# Exploring a nanobody interface with an Acidisoma monooxygenase

The target is antibiotic biosynthesis monooxygenase from Acidisoma: MIHVVAILTAKIGHRAALLAALNAVIDDVRAEPGCIEYQPVIDLAHSSVKFGADTLVVIEKWQDQAALDAHNQGDALKTFLEAAKHVLAQADVHLMQAPG

The starting nanobody is: QVQLVETGGGLVQPGGSLRLSCAASGFSFFLYSMGWARQVPGKGLEWVSYINLFSDTEYQSSVKGRFTISRDNAKSTVYLQMNSLKPEDTAVYYCARVRLEPIEDGVRVNIKYWGQGTQVTVSS

The target site combines a largely hydrophobic helical patch (Asn72, Leu77, Leu81, Lys85), neighboring loop residues (Lys11, Ile12, Leu88) and a strand running from Ala89 to Leu95. Numbering is sequential along each chain, including the nanobody's CDR loops.

All structures and outcomes here are model predictions, untested by experiment. Each mutant is compared with the parent, the best design so far.

## Aspartate in place of Ser33

Problem: What does a negative charge do at this CDR1 position?

Solution: The mutant is predicted to bind far worse. Ser33 only grazes target Gln90, and with aspartate the model finds no reliable binding arrangement. Burying an unpaired charge may be the cost.

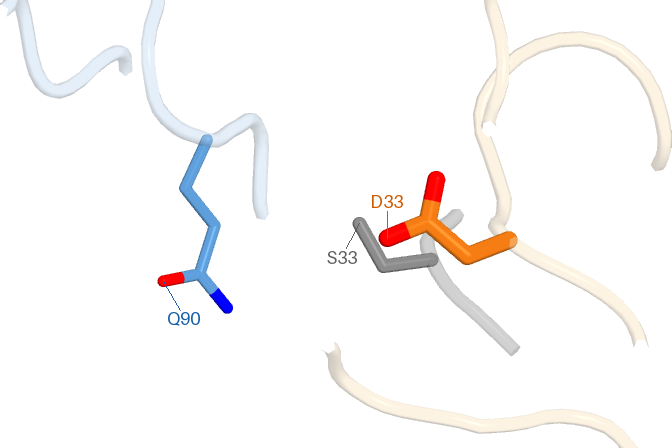
Aspartate in place of Ser33 near target Gln90, with the old side chain gray, the new one orange and target residues blue. These views use one predicted model apiece and draw its polar contacts as dashes; the description keeps to bonds found in a majority of the models.

## Asparagine in place of Leu31

Problem: Can a similarly sized polar residue replace this CDR1 leucine?

Solution: The mutation is computed to be highly unfavorable. Leu31 rests against target Leu81 and Val93, whereas the mutant cannot be placed reliably. An amide probably gives up water here without finding hydrogen-bond partners.

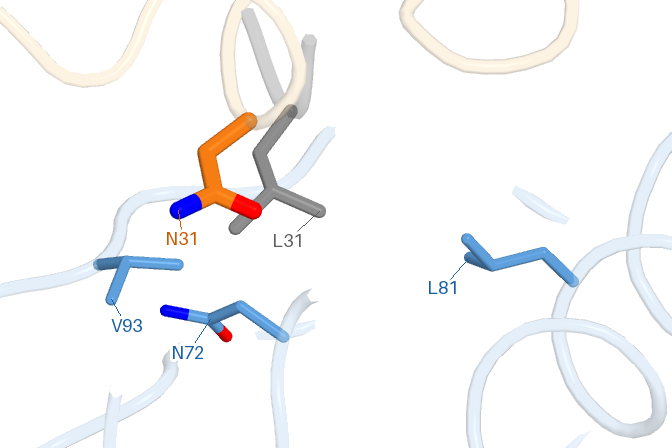
Asparagine in place of Leu31, beside target Asn72, Leu81 and Val93.

## Arginine in place of Phe54

Problem: How does CDR2 respond when a ring becomes a positive charge?

Solution: By the model, this mutant is much less likely to bind. Phe54 lies against target Leu81, Lys85 and Leu88; arginine leaves the complex uncertain. Its charge plausibly suits neither the leucines nor the lysine.

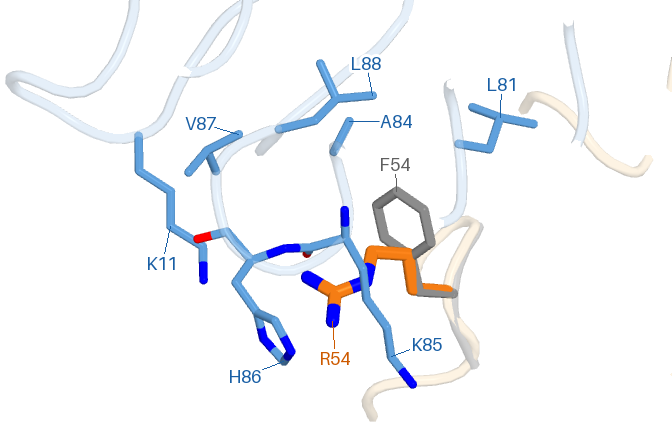
Arginine in place of Phe54, overlaid on the parent's pose near target Leu81, Lys85 and Leu88.

## Leucine in place of Phe30, isoleucine in place of Leu100

Problem: Are these hydrophobic residues in CDR1 and CDR3 interchangeable with their relatives?

Solution: The pair is predicted to be severely damaging. In the parent, Phe30 covers target Asn72, Leu77 and Leu81, while Leu100's backbone hydrogen-bonds to target Gln90. The mutant has no dependable pose. Shape may matter at either position, but the effects cannot be separated.

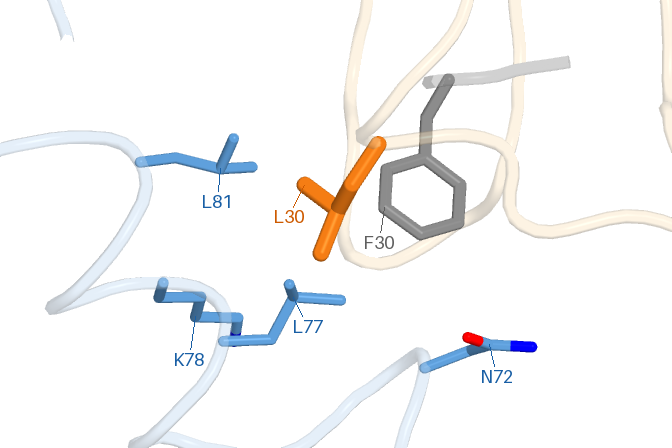
Leucine in place of Phe30, beside target Asn72, Leu77 and Leu81.

## Valine in place of Arg99, glutamate in place of Pro102

Problem: What follows when CDR3 becomes more negative?

Solution: The mutations are predicted to be tolerated, with no clear gain, so the parent stays. Arg99's salt bridge to target Asp92 disappears, as does Pro102's packing against target Thr9 and Ala89. The replacements merely brush the target, but binder Tyr32 gains a hydrogen bond to Asp92, which may compensate.

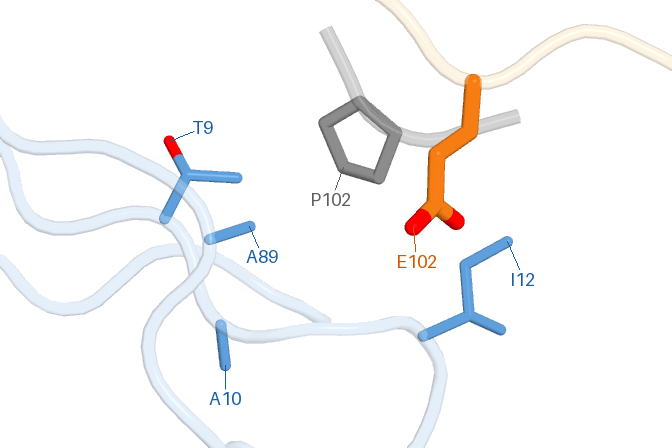
Glutamate in place of Pro102, near target Thr9, Ile12 and Ala89.

## Valine in place of Leu100

Problem: Does a shorter side chain matter at this CDR3 position?

Solution: This mutant is predicted to bind worse, and its placement is uncertain. Leu100 bonds to target Gln90 through its backbone, which valine also has, so the contacts do not explain the loss.

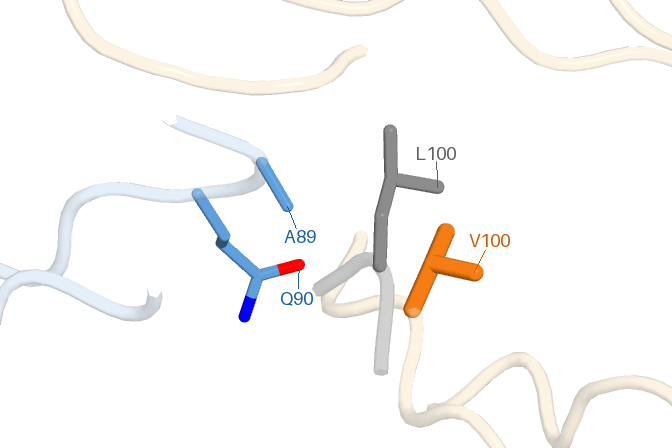
Valine in place of Leu100, beside target Ala89 and Gln90.

## Lysine in place of Phe30, phenylalanine in place of Leu53

Problem: What if CDR1 loses a ring and CDR2 gains one?

Solution: The combination is computed to be strongly unfavorable, with no convincing complex. Leu53 only skims target Leu81 and Leu88, whereas Phe30 packs into the helical patch. Lysine among those target leucines is a plausible cause, though crowding at position 53 could contribute.

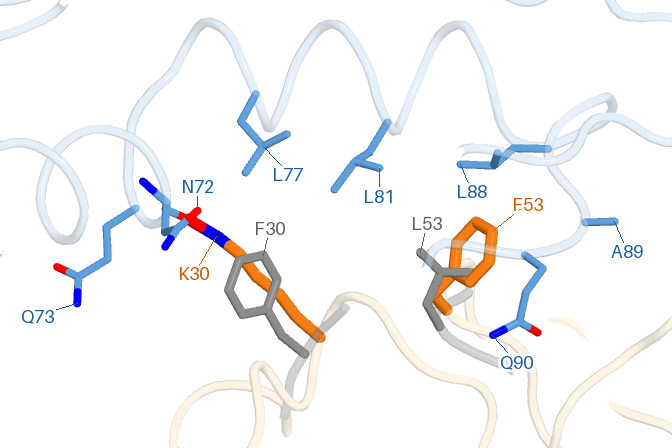
Lysine in place of Phe30 and phenylalanine in place of Leu53, near target Leu77, Leu81 and Leu88.

## Asparagine in place of Ser33

Problem: How does a neutral amide fare at this CDR1 position?

Solution: It is predicted to be advantageous, and the mutant becomes the parent. Where serine hardly reaches target Gln90, asparagine hydrogen-bonds to it and to the backbone of target Ala89. Unlike the similarly sized aspartate, it is uncharged and can donate hydrogen bonds, which likely explains their opposite outcomes.

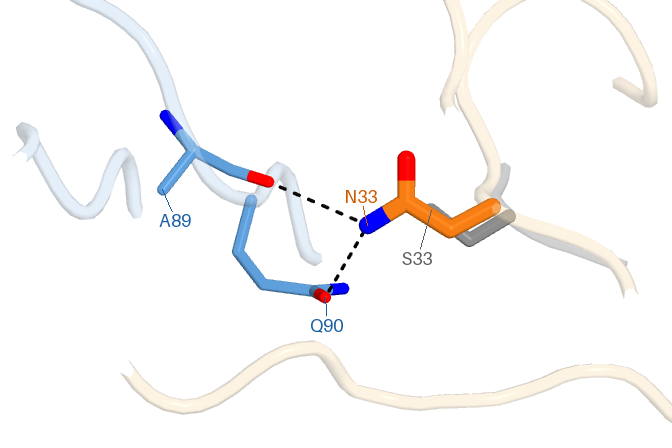
Asparagine in place of Ser33, beside target Ala89 and Gln90.

## Tyrosine in place of Pro102

Problem: What does an aromatic residue do in place of this CDR3 proline?

Solution: The mutant is predicted to bind far better and is carried forward. Proline contacts target Thr9, Ile12 and Ala89; tyrosine lies against Lys11 and Ala89. Its broad ring may suit the lysine's hydrocarbon stem, and removing proline may also let the loop settle.

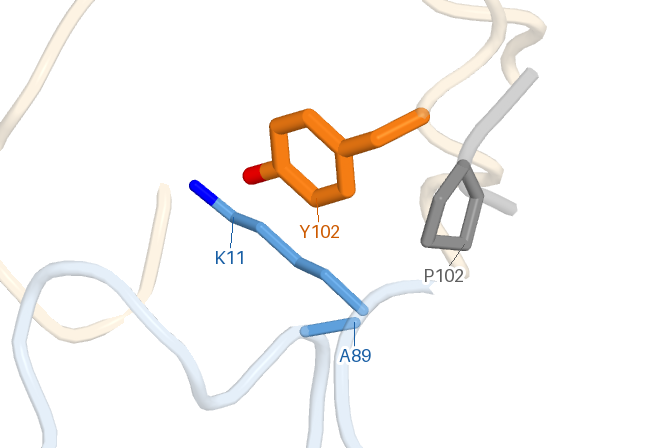
Tyrosine in place of Pro102 near target Lys11 and Ala89, with the old binder overlaid on the new pose.

## Tyrosine in place of Asp56, asparagine in place of Arg99

Problem: What happens when CDR2 and CDR3 each give up a charge?

Solution: Binding becomes far less likely by the model, and no reliable pose emerges. Asp56 lightly touches target Lys85, while Arg99 contacts target Gln90 and pairs with Asp92. Losing that salt bridge is tolerated in the earlier Val99 mutant, so the cause remains unclear.

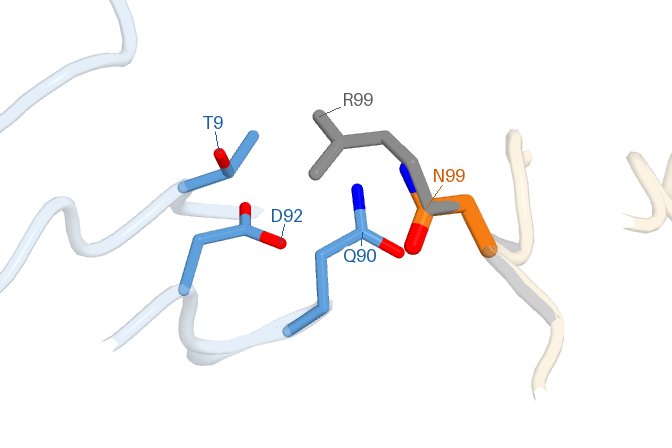
Asparagine in place of Arg99, overlaid on the parent's pose near target Gln90 and Asp92.

## Isoleucine in place of Ser28, threonine in place of Arg99

Problem: How do branched side chains fare at these CDR1 and CDR3 positions?

Solution: Together they are computed to be favorable, giving a new parent. Ser28 has no stable contact, while Ile28 brushes target Asn72, Val93 and Leu95. Thr99 keeps the packing against target Gln90 but drops the salt bridge to Asp92, which now pairs with binder Arg97 and hydrogen-bonds to binder Tyr32. This rearrangement may help, though neither mutation can be credited alone.

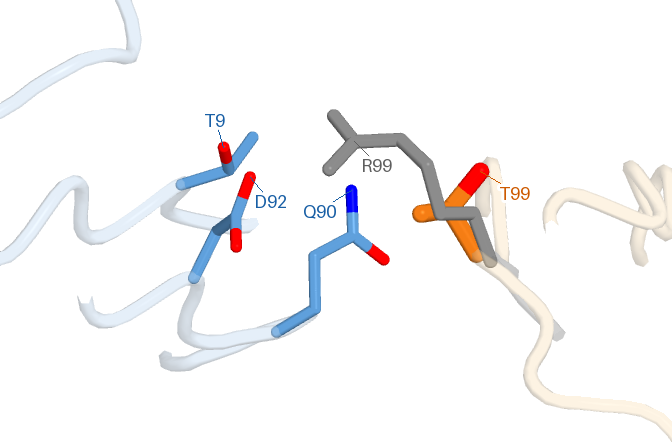
Threonine in place of Arg99, near target Thr9, Gln90 and Asp92.

## Leucine in place of Ile28

Problem: Does the branch point matter here in CDR1?

Solution: The mutant is predicted to bind about equally well, so Ile28 stays. Leucine trades light contacts for firmer packing against target Val93, apparently an even exchange.

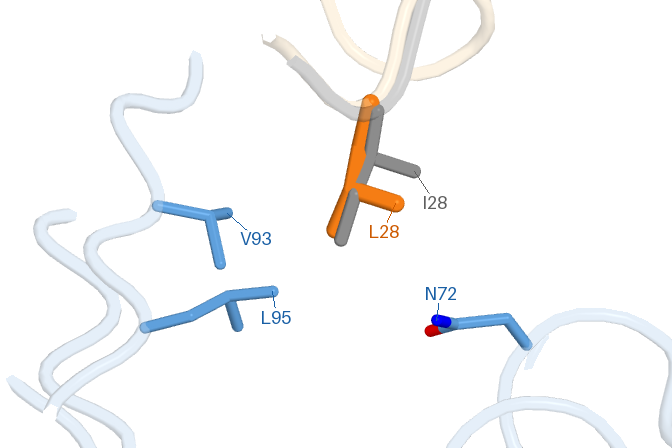
Leucine in place of Ile28, beside target Asn72, Val93 and Leu95.

## Valine in place of Leu31, aspartate in place of Phe54

Problem: What comes of trimming a CDR1 side chain and adding an acid to CDR2?

Solution: The model predicts severe damage and cannot settle on a complex. Leu31 now only grazes the target, but Phe54 still covers target Leu81, Lys85 and Leu88. Losing that hydrophobic cover probably outweighs any attraction to the lysine, although valine may share responsibility.

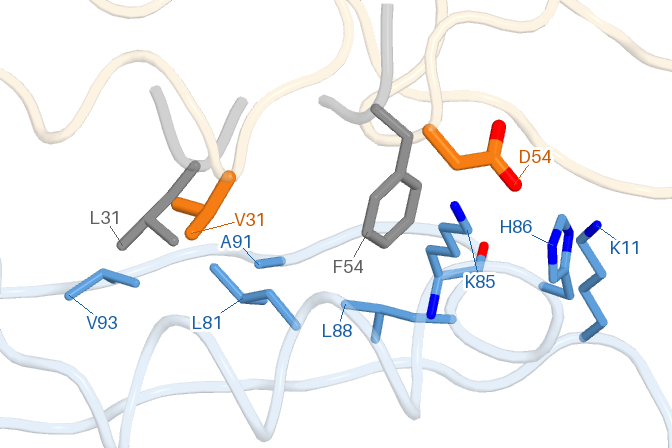
Aspartate in place of Phe54 and valine in place of Leu31, near target Leu81, Lys85, Leu88 and Val93.

## Isoleucine in place of Phe54

Problem: Can an aliphatic side chain do this CDR2 ring's job?

Solution: This mutant is predicted to bind much worse. The packing against target Leu81, Lys85 and Leu88 gives way to an uncertain pose, suggesting that the ring's size and flatness matter beyond hydrophobicity.

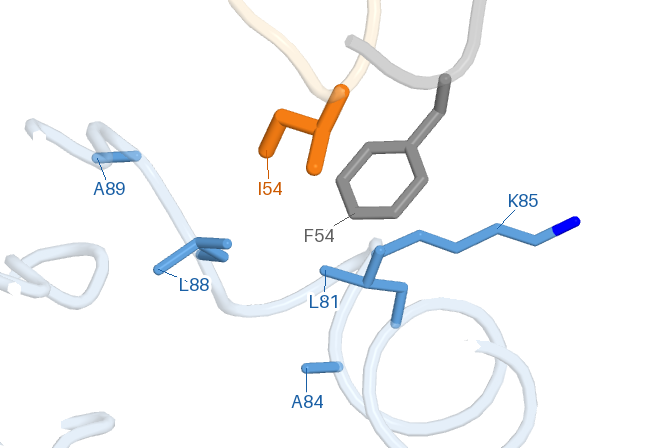
Isoleucine in place of Phe54, beside target Leu81, Lys85 and Leu88.

## Aspartate in place of Tyr32, tyrosine in place of Phe54

Problem: How does an acid in CDR1 combine with an extra hydroxyl in CDR2?

Solution: The result is computed to be very unfavorable. Tyr32 hydrogen-bonds to target Asp92 and the Val93 backbone; aspartate instead puts a like charge beside Asp92, whose salt bridge shifts from binder Arg97 to Lys112. Tyr54 still packs against target Leu81 and Lys85 and bonds to Leu81's backbone, but loses the packing against Leu88. Repulsion at position 32 seems the likelier cause, though it is not isolated.

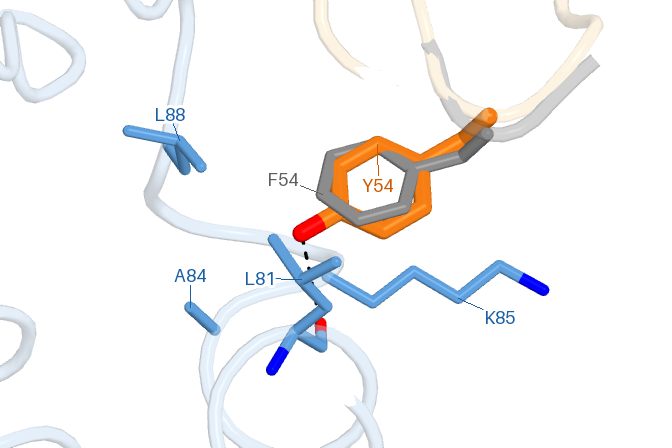
Tyrosine in place of Phe54, beside target Leu81, Lys85 and Leu88.

## Glycine in place of Glu58, valine in place of Leu100

Problem: How does valine in CDR3 fare in this parent, alongside a CDR2 glycine?

Solution: The pair is predicted to be tolerated without improvement, and the parent stays. Neither residue at position 58 steadily touches the target. Val100 keeps the backbone bond to target Gln90, and binder Asn33 regains a bond to that glutamine. Valine's earlier penalty thus appears to depend on the surrounding sequence.

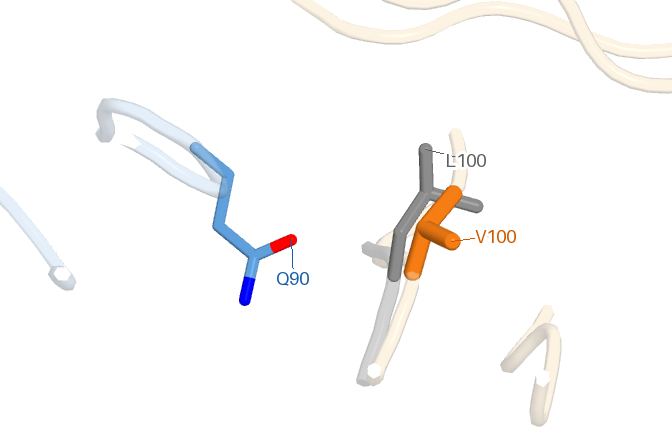
Valine in place of Leu100, beside target Gln90.

## What this target wants from a binder

The best design carries Ile28, Asn33, Thr99 and Tyr102. It is predicted to bind far better than the start, with a confidently modelled interface.

Its sequence is: QVQLVETGGGLVQPGGSLRLSCAASGFIFFLYNMGWARQVPGKGLEWVSYINLFSDTEYQSSVKGRFTISRDNAKSTVYLQMNSLKPEDTAVYYCARVTLEYIEDGVRVNIKYWGQGTQVTVSS

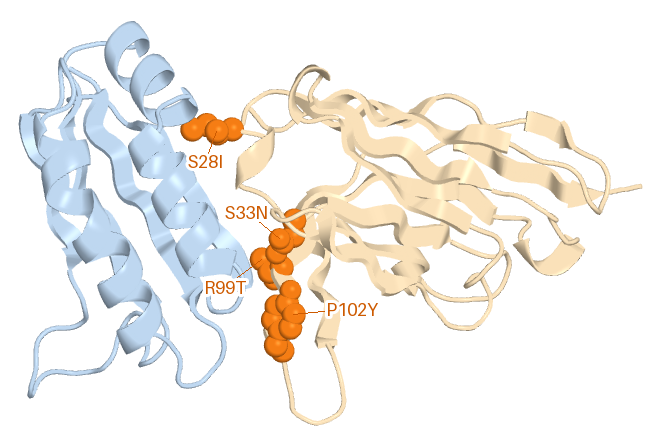
The final complex, with the target pale blue, the binder pale orange and side chains that differ from the start as orange spheres.

Over the target's helical patch, the predictions favor phenylalanine at binder positions 30 and 54, with hydrophobic Leu31 alongside. The evidence is clearest at 54, where even isoleucine falls far short.

Along the target's strand, they favor well-placed polar groups: binder Asn33 bonds to the Ala89 backbone, binder Leu100's backbone to Gln90, and binder Tyr32 to Asp92 and the Val93 backbone. Binder Arg97 supplies the salt bridge to Asp92, with a compact Thr99 against Gln90. Tyrosine at 102, against target Lys11 and Ala89, gives the largest predicted gain, while position 28 accepts isoleucine or leucine.

The predictions argue against charged or polar replacements facing the target's leucines, against removing either phenylalanine ring, and against aspartate at binder position 33 or, probably, 32.